Target, the tail protein from Alphaproteobacteria: MITPGRLDLTVQRWSPFDYTIQLPVGIDFTGATAAMQARLYRDAPGEPILSLVNASSAGQGLSFTTETTDDIATSFLRIRINETTAEAILLNAGKAGADVVLAYDIHITGGGFAKTRWYEGALIVRAGATQ

Starting nanobody, numbered sequentially along its chain: QVQLQESGGGSVQAGGSLKLSCAASGRTLSDYFIGWFRQAPGQDREFVATILESGSTVYADSVKGRFTISRDNAKNTGYLQMNSLKPEDTAVYYCAASPPRRVSSGKALVYWGQGTQVTVSS

All structures and binding effects described here are computed predictions, and none has been measured.

## Round 1: position 53

Problem: True or false: E53Y, in the binder's CDR2, is predicted to bind less tightly than the template (the best design so far, here the starting nanobody).

Solution: True, so the template stays. E53 only grazes target G5, whereas tyrosine rests against it and hydrogen-bonds to the backbone of target R6. These added contacts do not explain the decline.

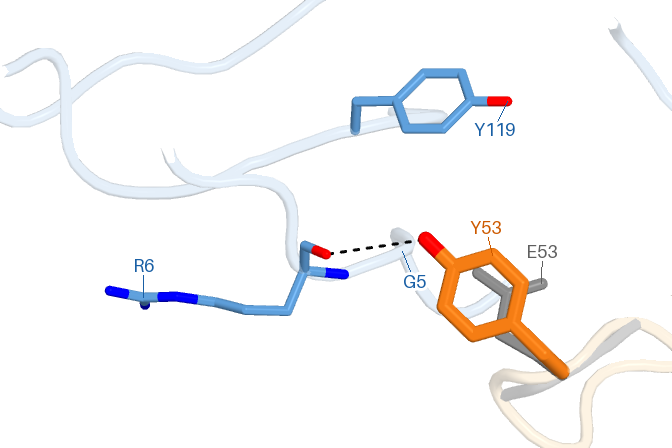
E53Y near target G5, R6 and Y119, with the old side chain gray, the new one orange and target residues blue. These views use one predicted model apiece and draw its polar contacts as dashes; the text counts only contacts that most of the models share.

## Round 2: position 98

Problem: Sort S98R, in CDR3, into one of three predicted bins: stronger binder, weaker binder or no change.

Solution: Much weaker binder, and it is dropped. The small S98 lightly brushes target Q22 and V25. With arginine, the complex cannot be modelled reliably, so the new contacts are unknown. A long, charged side chain may simply not fit here.

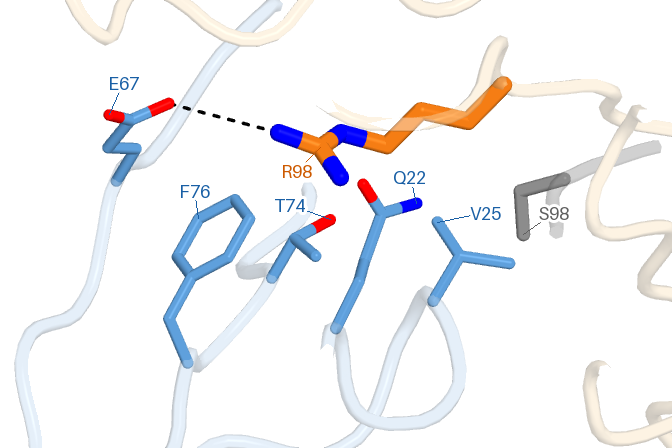
S98R with target Q22, V25, E67, T74 and F76.

## Round 3: position 58

Problem: What is the predicted verdict on V58I, in CDR2?

Solution: Beneficial, and V58I joins the template. Valine lies against target I27 and F113. Isoleucine keeps both contacts and also reaches target I2, so its extra carbon probably fills this hydrophobic patch more completely.

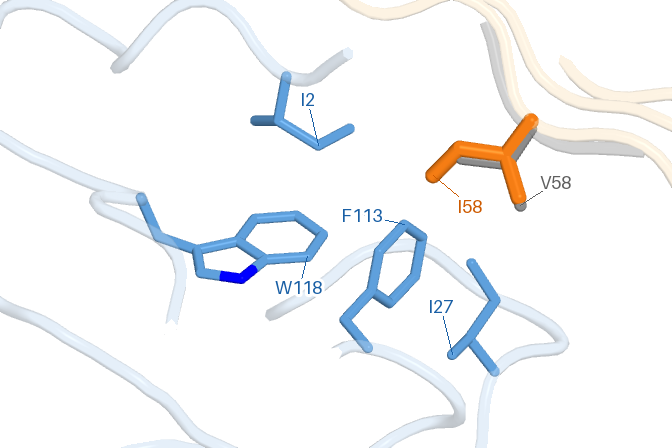
V58I with target I2, I27, F113 and W118.

## Round 4: positions 56 and 101

Problem: Would S56V+R101M be preferred over the template for engaging the target?

Solution: No, the template is predicted to bind far better. In CDR2, V56 still meets target I2 but lacks the serine hydroxyl that bonds to the target's T3 backbone. In CDR3, M101 keeps arginine's contact with target L7 and adds Y119, but gives up a hydrogen bond to the R6 backbone. Binder I58 also loses target I2. The missing bonds may matter, though neither substitution can be blamed alone.

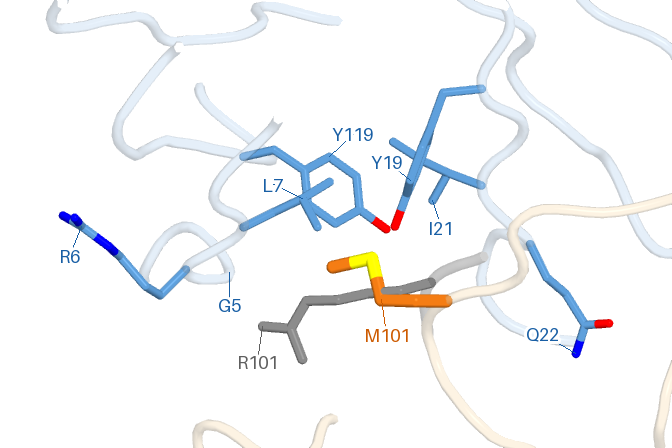
R101M with target G5, R6, L7, Y19, I21, Q22 and Y119.

## Round 5: position 101

Problem: Could R101W weaken the predicted interaction?

Solution: Unlikely; it should strengthen it, and R101W enters the template. Arginine's contacts with target R6 and L7 disappear, and tryptophan only skims the target strand from Y19 to Q22. Nearby, binder R102 gains target T20 and F76, and binder A108 gains F76. The benefit may come from CDR3 settling differently, more than from the new ring.

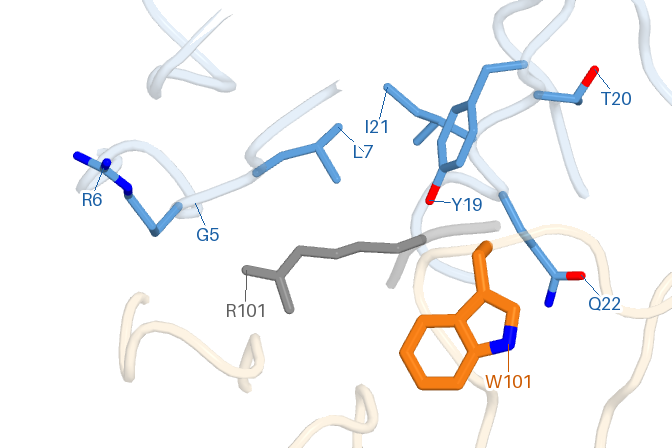
R101W with target G5, R6, L7 and Y19 through Q22.

## Round 6: position 100

Problem: True or false: P100V, in CDR3, is expected to bind less tightly than the template.

Solution: True, and proline stays. P100 forms a main-chain hydrogen bond with the backbone of target Q22, while valine merely grazes I21, Q22 and Y119. Binder R102 shifts from target T20 and F76 to Q22. Proline's rigid ring probably holds the loop in register with this strand.

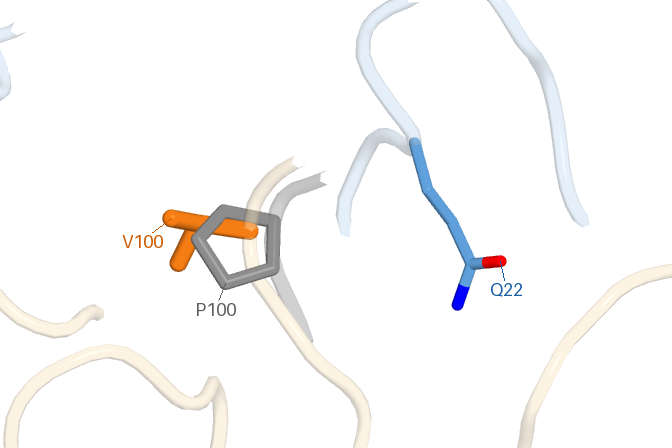
P100V beside target Q22.

## Round 7: position 58

Problem: Does I58R belong with the predicted stronger binders, the weaker ones or the unchanged?

Solution: The weaker ones, by a wide margin, so I58 remains. Arginine still lies against target I27 and F113 but loses I2. Binder T50, L52 and P100 gain target I27, W118 and Y119, respectively, without rescuing the design. Placing a charge in a hydrophobic patch is probably costly.

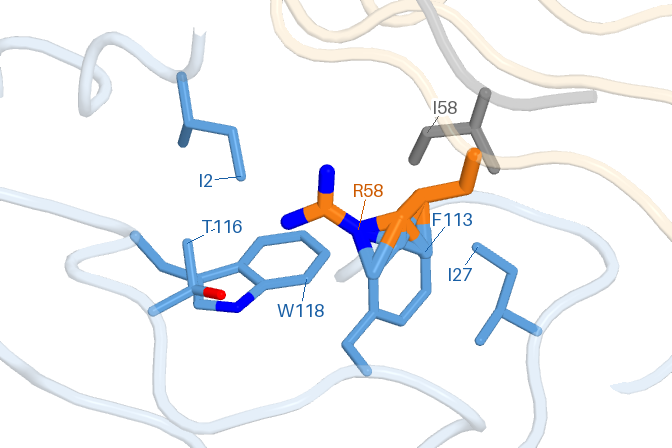
I58R with target I2, I27, F113, T116 and W118.

## Round 8: positions 99 and 100

Problem: What verdict do the predictions give on P99S+P100T, in CDR3?

Solution: Strongly detrimental, and both prolines stay. Serine, like P99, only brushes target Q22. T100 meets target Y119 but lacks proline's backbone bond with Q22. Binder V103 gains target F76, while binder R102 loses F76 and T20, including a backbone bond with the latter. Replacing two rigid residues together plausibly loosens the loop.

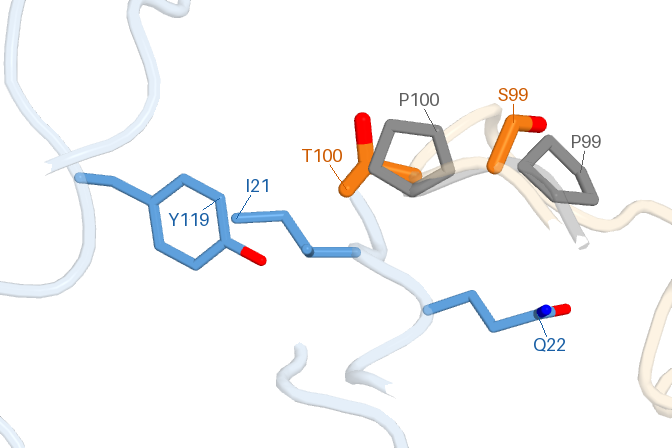
P99S+P100T with target I21, Q22 and Y119.

## Round 9: positions 58 and 101

Problem: Would I58V+W101F be favored over the template for binding?

Solution: No, the template is computed to bind better. Returning to valine gives up target I2, reversing the gain of round 3. Phenylalanine skims target Y19, T20 and Q22 much as tryptophan does, but misses I21. Position 58 is the likelier cause, although this round cannot separate the two.

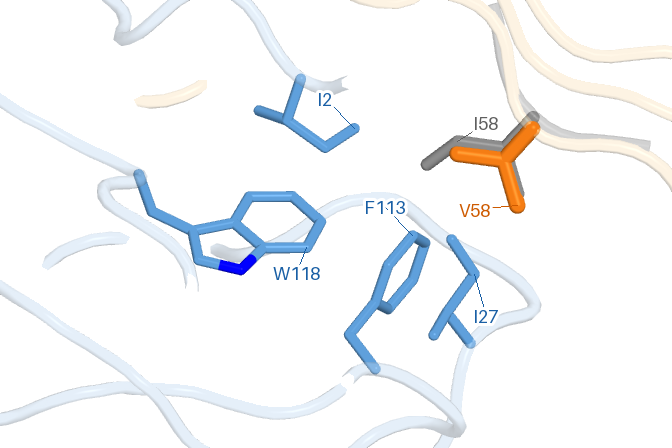
I58V with target I2, I27, F113 and W118.

## Round 10: position 33

Problem: Could F33V, in CDR1, weaken the modelled interaction?

Solution: Yes, it likely does, and it is set aside. The F33 ring covers target L23 and P24, whereas the shorter valine makes no lasting contact. Binder P100 also loses its backbone bond with target Q22, and binder R102 loses target T20 and F76. The ring may therefore help support CDR3 as well.

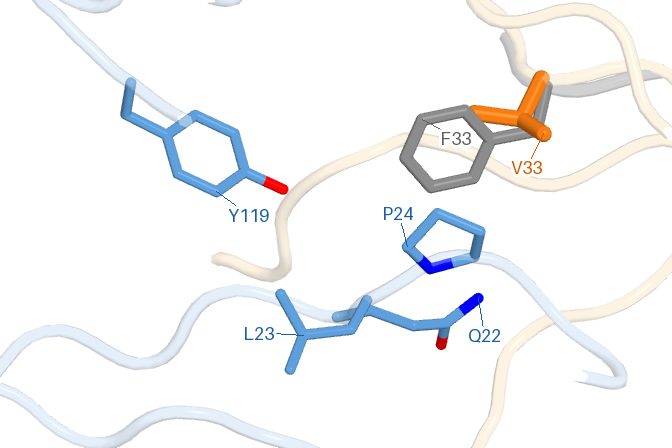
F33V with target Q22, L23, P24 and Y119.

## Round 11: positions 33 and 53

Problem: True or false: F33Y+E53Y is predicted to bind less tightly than the template.

Solution: False; it should bind more tightly, and both substitutions join the template. Y33 keeps the ring against target L23 and P24 and adds hydrogen bonds to target Y119 and the Q22 backbone. Y53 engages target G5 and the R6 backbone, as in round 1. Binder W101 gains a bond from its backbone to target Q22, while binder R102 loses its backbone bond with T20. Since E53Y alone hurt an earlier template, the Y33 hydroxyl is a plausible source of the gain, but F33Y is not tested alone.

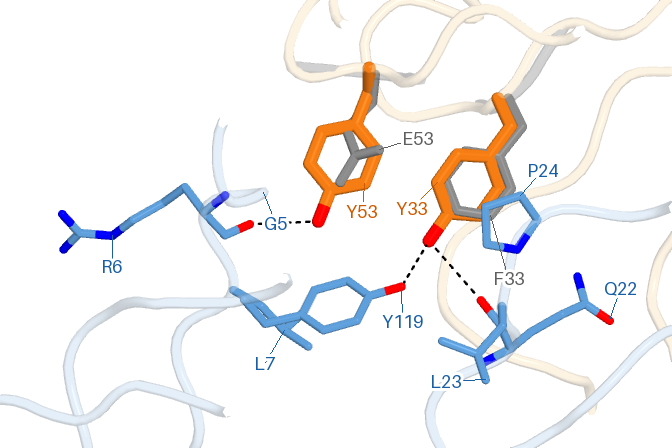
F33Y+E53Y with target G5, R6, L7, Q22, L23, P24 and Y119.

## Round 12: position 108

Problem: Sort A108G, in CDR3, by predicted binding: stronger, weaker or no change.

Solution: Essentially no change, so A108 stays. Alanine rests against target T74 and F76, while glycine holds no consistent contact. Binder W101 loses its bond to target Q22, but binder R102 regains the backbone bond with target T20 and forms a salt bridge with E67. These shifts may offset one another.

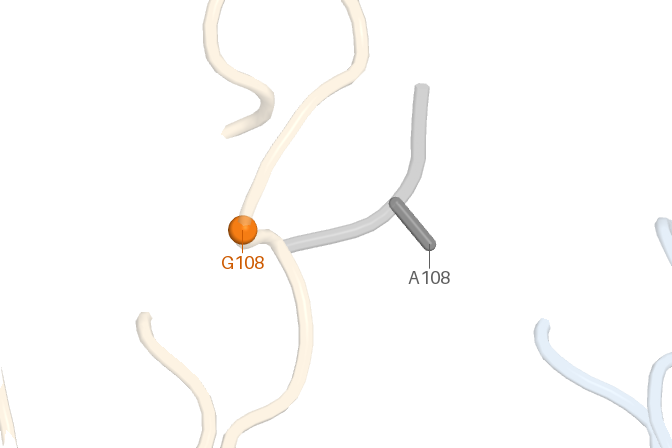
A108G, with the old binder laid onto the new pose and no target residue close enough to draw.

## Round 13: positions 50 and 52

Problem: What is the expected verdict on T50I+L52P, in CDR2?

Solution: Strongly detrimental, and the pair is discarded. T50 only grazes target P24 and I27, while isoleucine presses against P24 and V25. Proline, however, loses leucine's hold on target I2 and P24. Binder Y33 and W101 lose their bonds to target Q22, though binder R102 regains its backbone bond with T20. Proline may distort CDR2 or isoleucine may crowd the site; their effects are not separated.

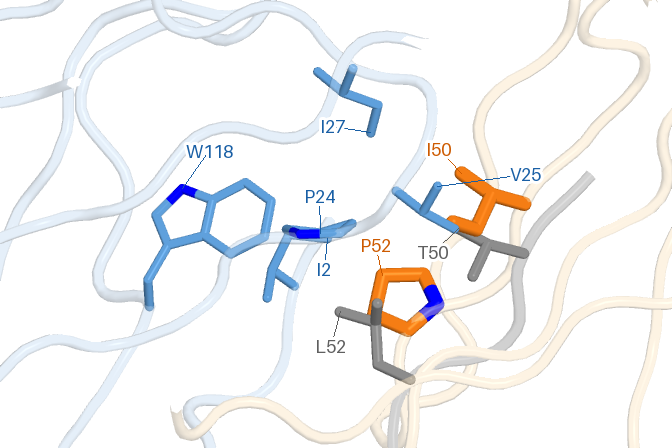
T50I+L52P with target I2, P24, V25, I27 and W118.

## Round 14: position 101

Problem: Would W101S be preferred over the template for engaging the target?

Solution: No; they are predicted to bind about equally, and W101 stays. The backbone bond from position 101 to target Q22 is lost, and serine only brushes Y19, T20 and Q22. The large ring thus seems dispensable, suggesting that round 5 gained mainly from removing arginine.

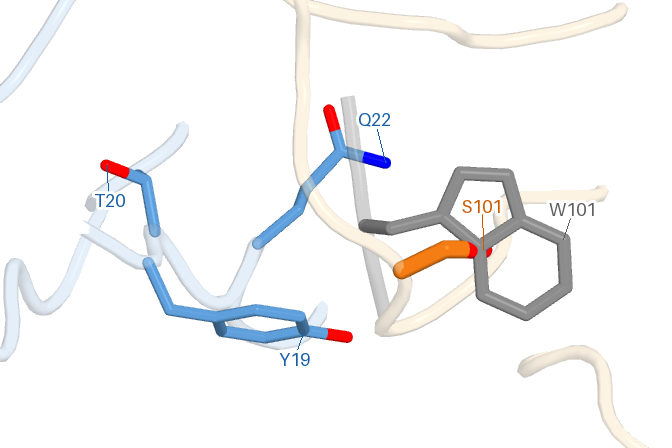
W101S with target Y19, T20 and Q22.

## Round 15: position 54

Problem: Could S54D, in CDR2, weaken the computed interaction?

Solution: Yes, it likely weakens it greatly, so S54 remains. Serine touches target T3 and hydrogen-bonds to its backbone, while aspartate keeps only the touch. Binder W101 loses its bond to target Q22, and binder W112 gains I72. A carboxylate cannot donate a hydrogen bond as a hydroxyl can, which may leave its charge poorly accommodated.

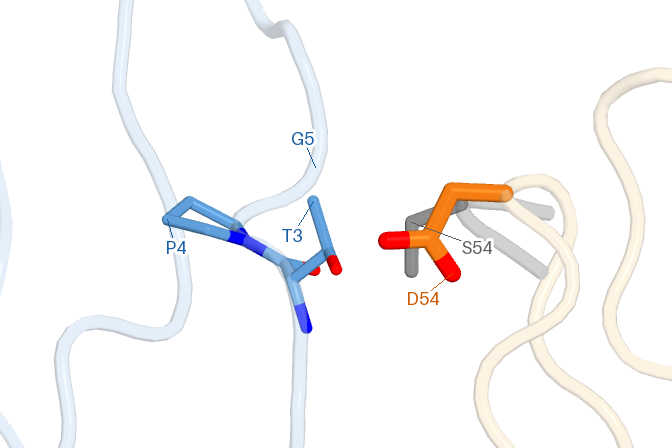
S54D with target T3, P4 and G5.

## Round 16: positions 99 and 109

Problem: True or false: P99L+L109I, both in CDR3, is expected to bind less tightly than the template.

Solution: True, and neither is kept. The P99 backbone bonds to target Q22 in this template, but L99 only grazes it. I109 preserves leucine's backbone bond to Q22. Binder Y33 and W101 lose their Q22 bonds, although W101 gains target Y19. Losing proline may disturb this network, but its effect is not isolated.

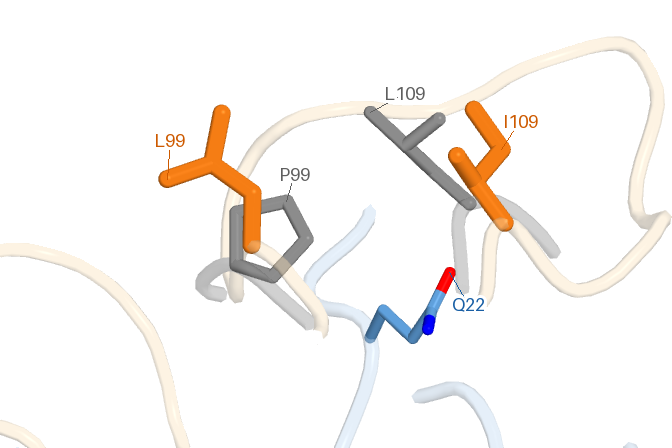
P99L+L109I beside target Q22.

## Round 17: position 33

Problem: Which predicted bin takes Y33K: stronger binder, weaker binder or no change?

Solution: Much weaker binder, so Y33 stays. Lysine still bonds to the target's Q22 backbone and touches P24, but loses L23 and the hydrogen bond to Y119. Binder L52 loses target I2, and binder S56 and P99 lose their bonds to target M1 and Q22, respectively, while framework F47 gains target I27. A flexible, charged chain seems a poor replacement for a broad ring.

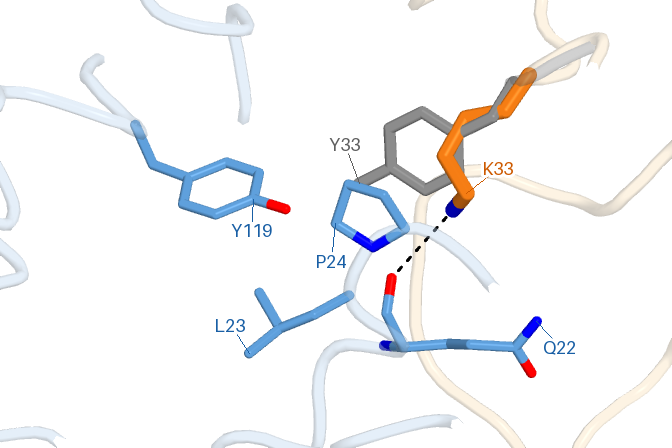
Y33K with target Q22, L23, P24 and Y119.

## Round 18: position 109

Problem: What is the predicted verdict on L109Q?

Solution: Roughly neutral, and L109 stays. Both residues bond to target Q22 through their own backbone, which may explain why the side chain matters little. As in round 12, binder W101 loses its Q22 bond, while binder R102 gains a backbone bond with target T20 and a salt bridge with E67.

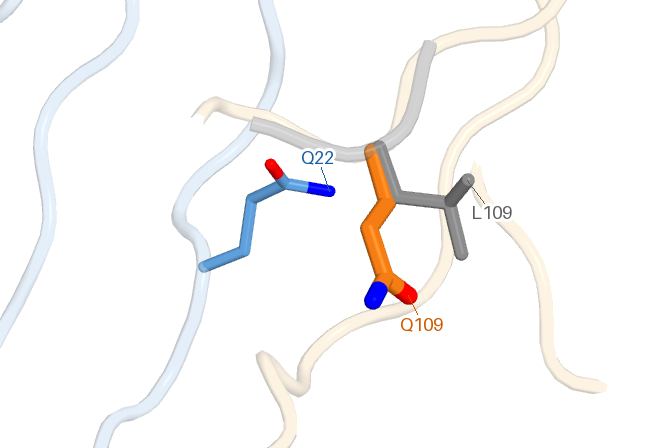
L109Q beside target Q22.

## The resulting design

The best design carries F33Y+E53Y+V58I+R101W. It is predicted to bind far better than the starting nanobody, and its interface is modelled with confidence.

Final sequence: QVQLQESGGGSVQAGGSLKLSCAASGRTLSDYYIGWFRQAPGQDREFVATILYSGSTIYADSVKGRFTISRDNAKNTGYLQMNSLKPEDTAVYYCAASPPWRVSSGKALVYWGQGTQVTVSS

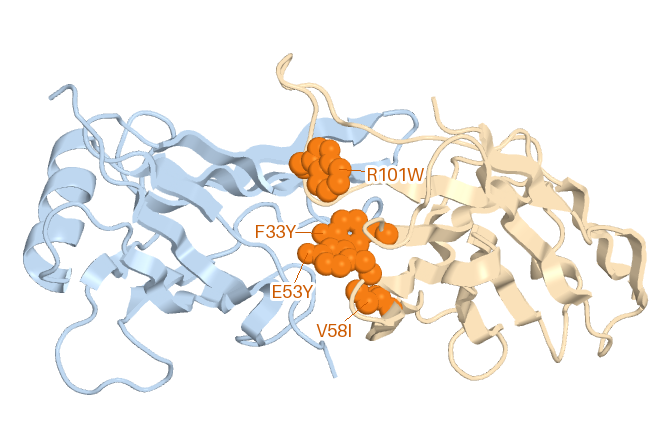
The whole final complex, with the target pale blue, the binder pale orange and side chains that differ from the start as orange spheres.

## What this target wants

The predictions favor an aromatic ring at binder position 33 over target L23 and P24, with tyrosine also bonding to Y119 and Q22. In CDR2, they favor isoleucine at 58 against target I2, I27 and F113, and a small hydroxyl at 54 facing the T3 backbone. L52 and S56 appear worth keeping, though each is changed only in a pair. Y53 succeeds only alongside Y33.

In CDR3, the predictions favor keeping the serine at 98 and the prolines at 99 and 100, where the binder's backbone meets target Q22. Position 101 accepts tryptophan or serine, 108 alanine or glycine, and 109 leucine or glutamine. Binder F37, R45, F47 and V110 cover target V25, G26 and I72 between them, but remain untested.

The changes to avoid are lysine or valine at 33, aspartate at 54, arginine at 58 or 98, and replacement of the CDR3 prolines. Added contacts alone do not guarantee better predicted binding.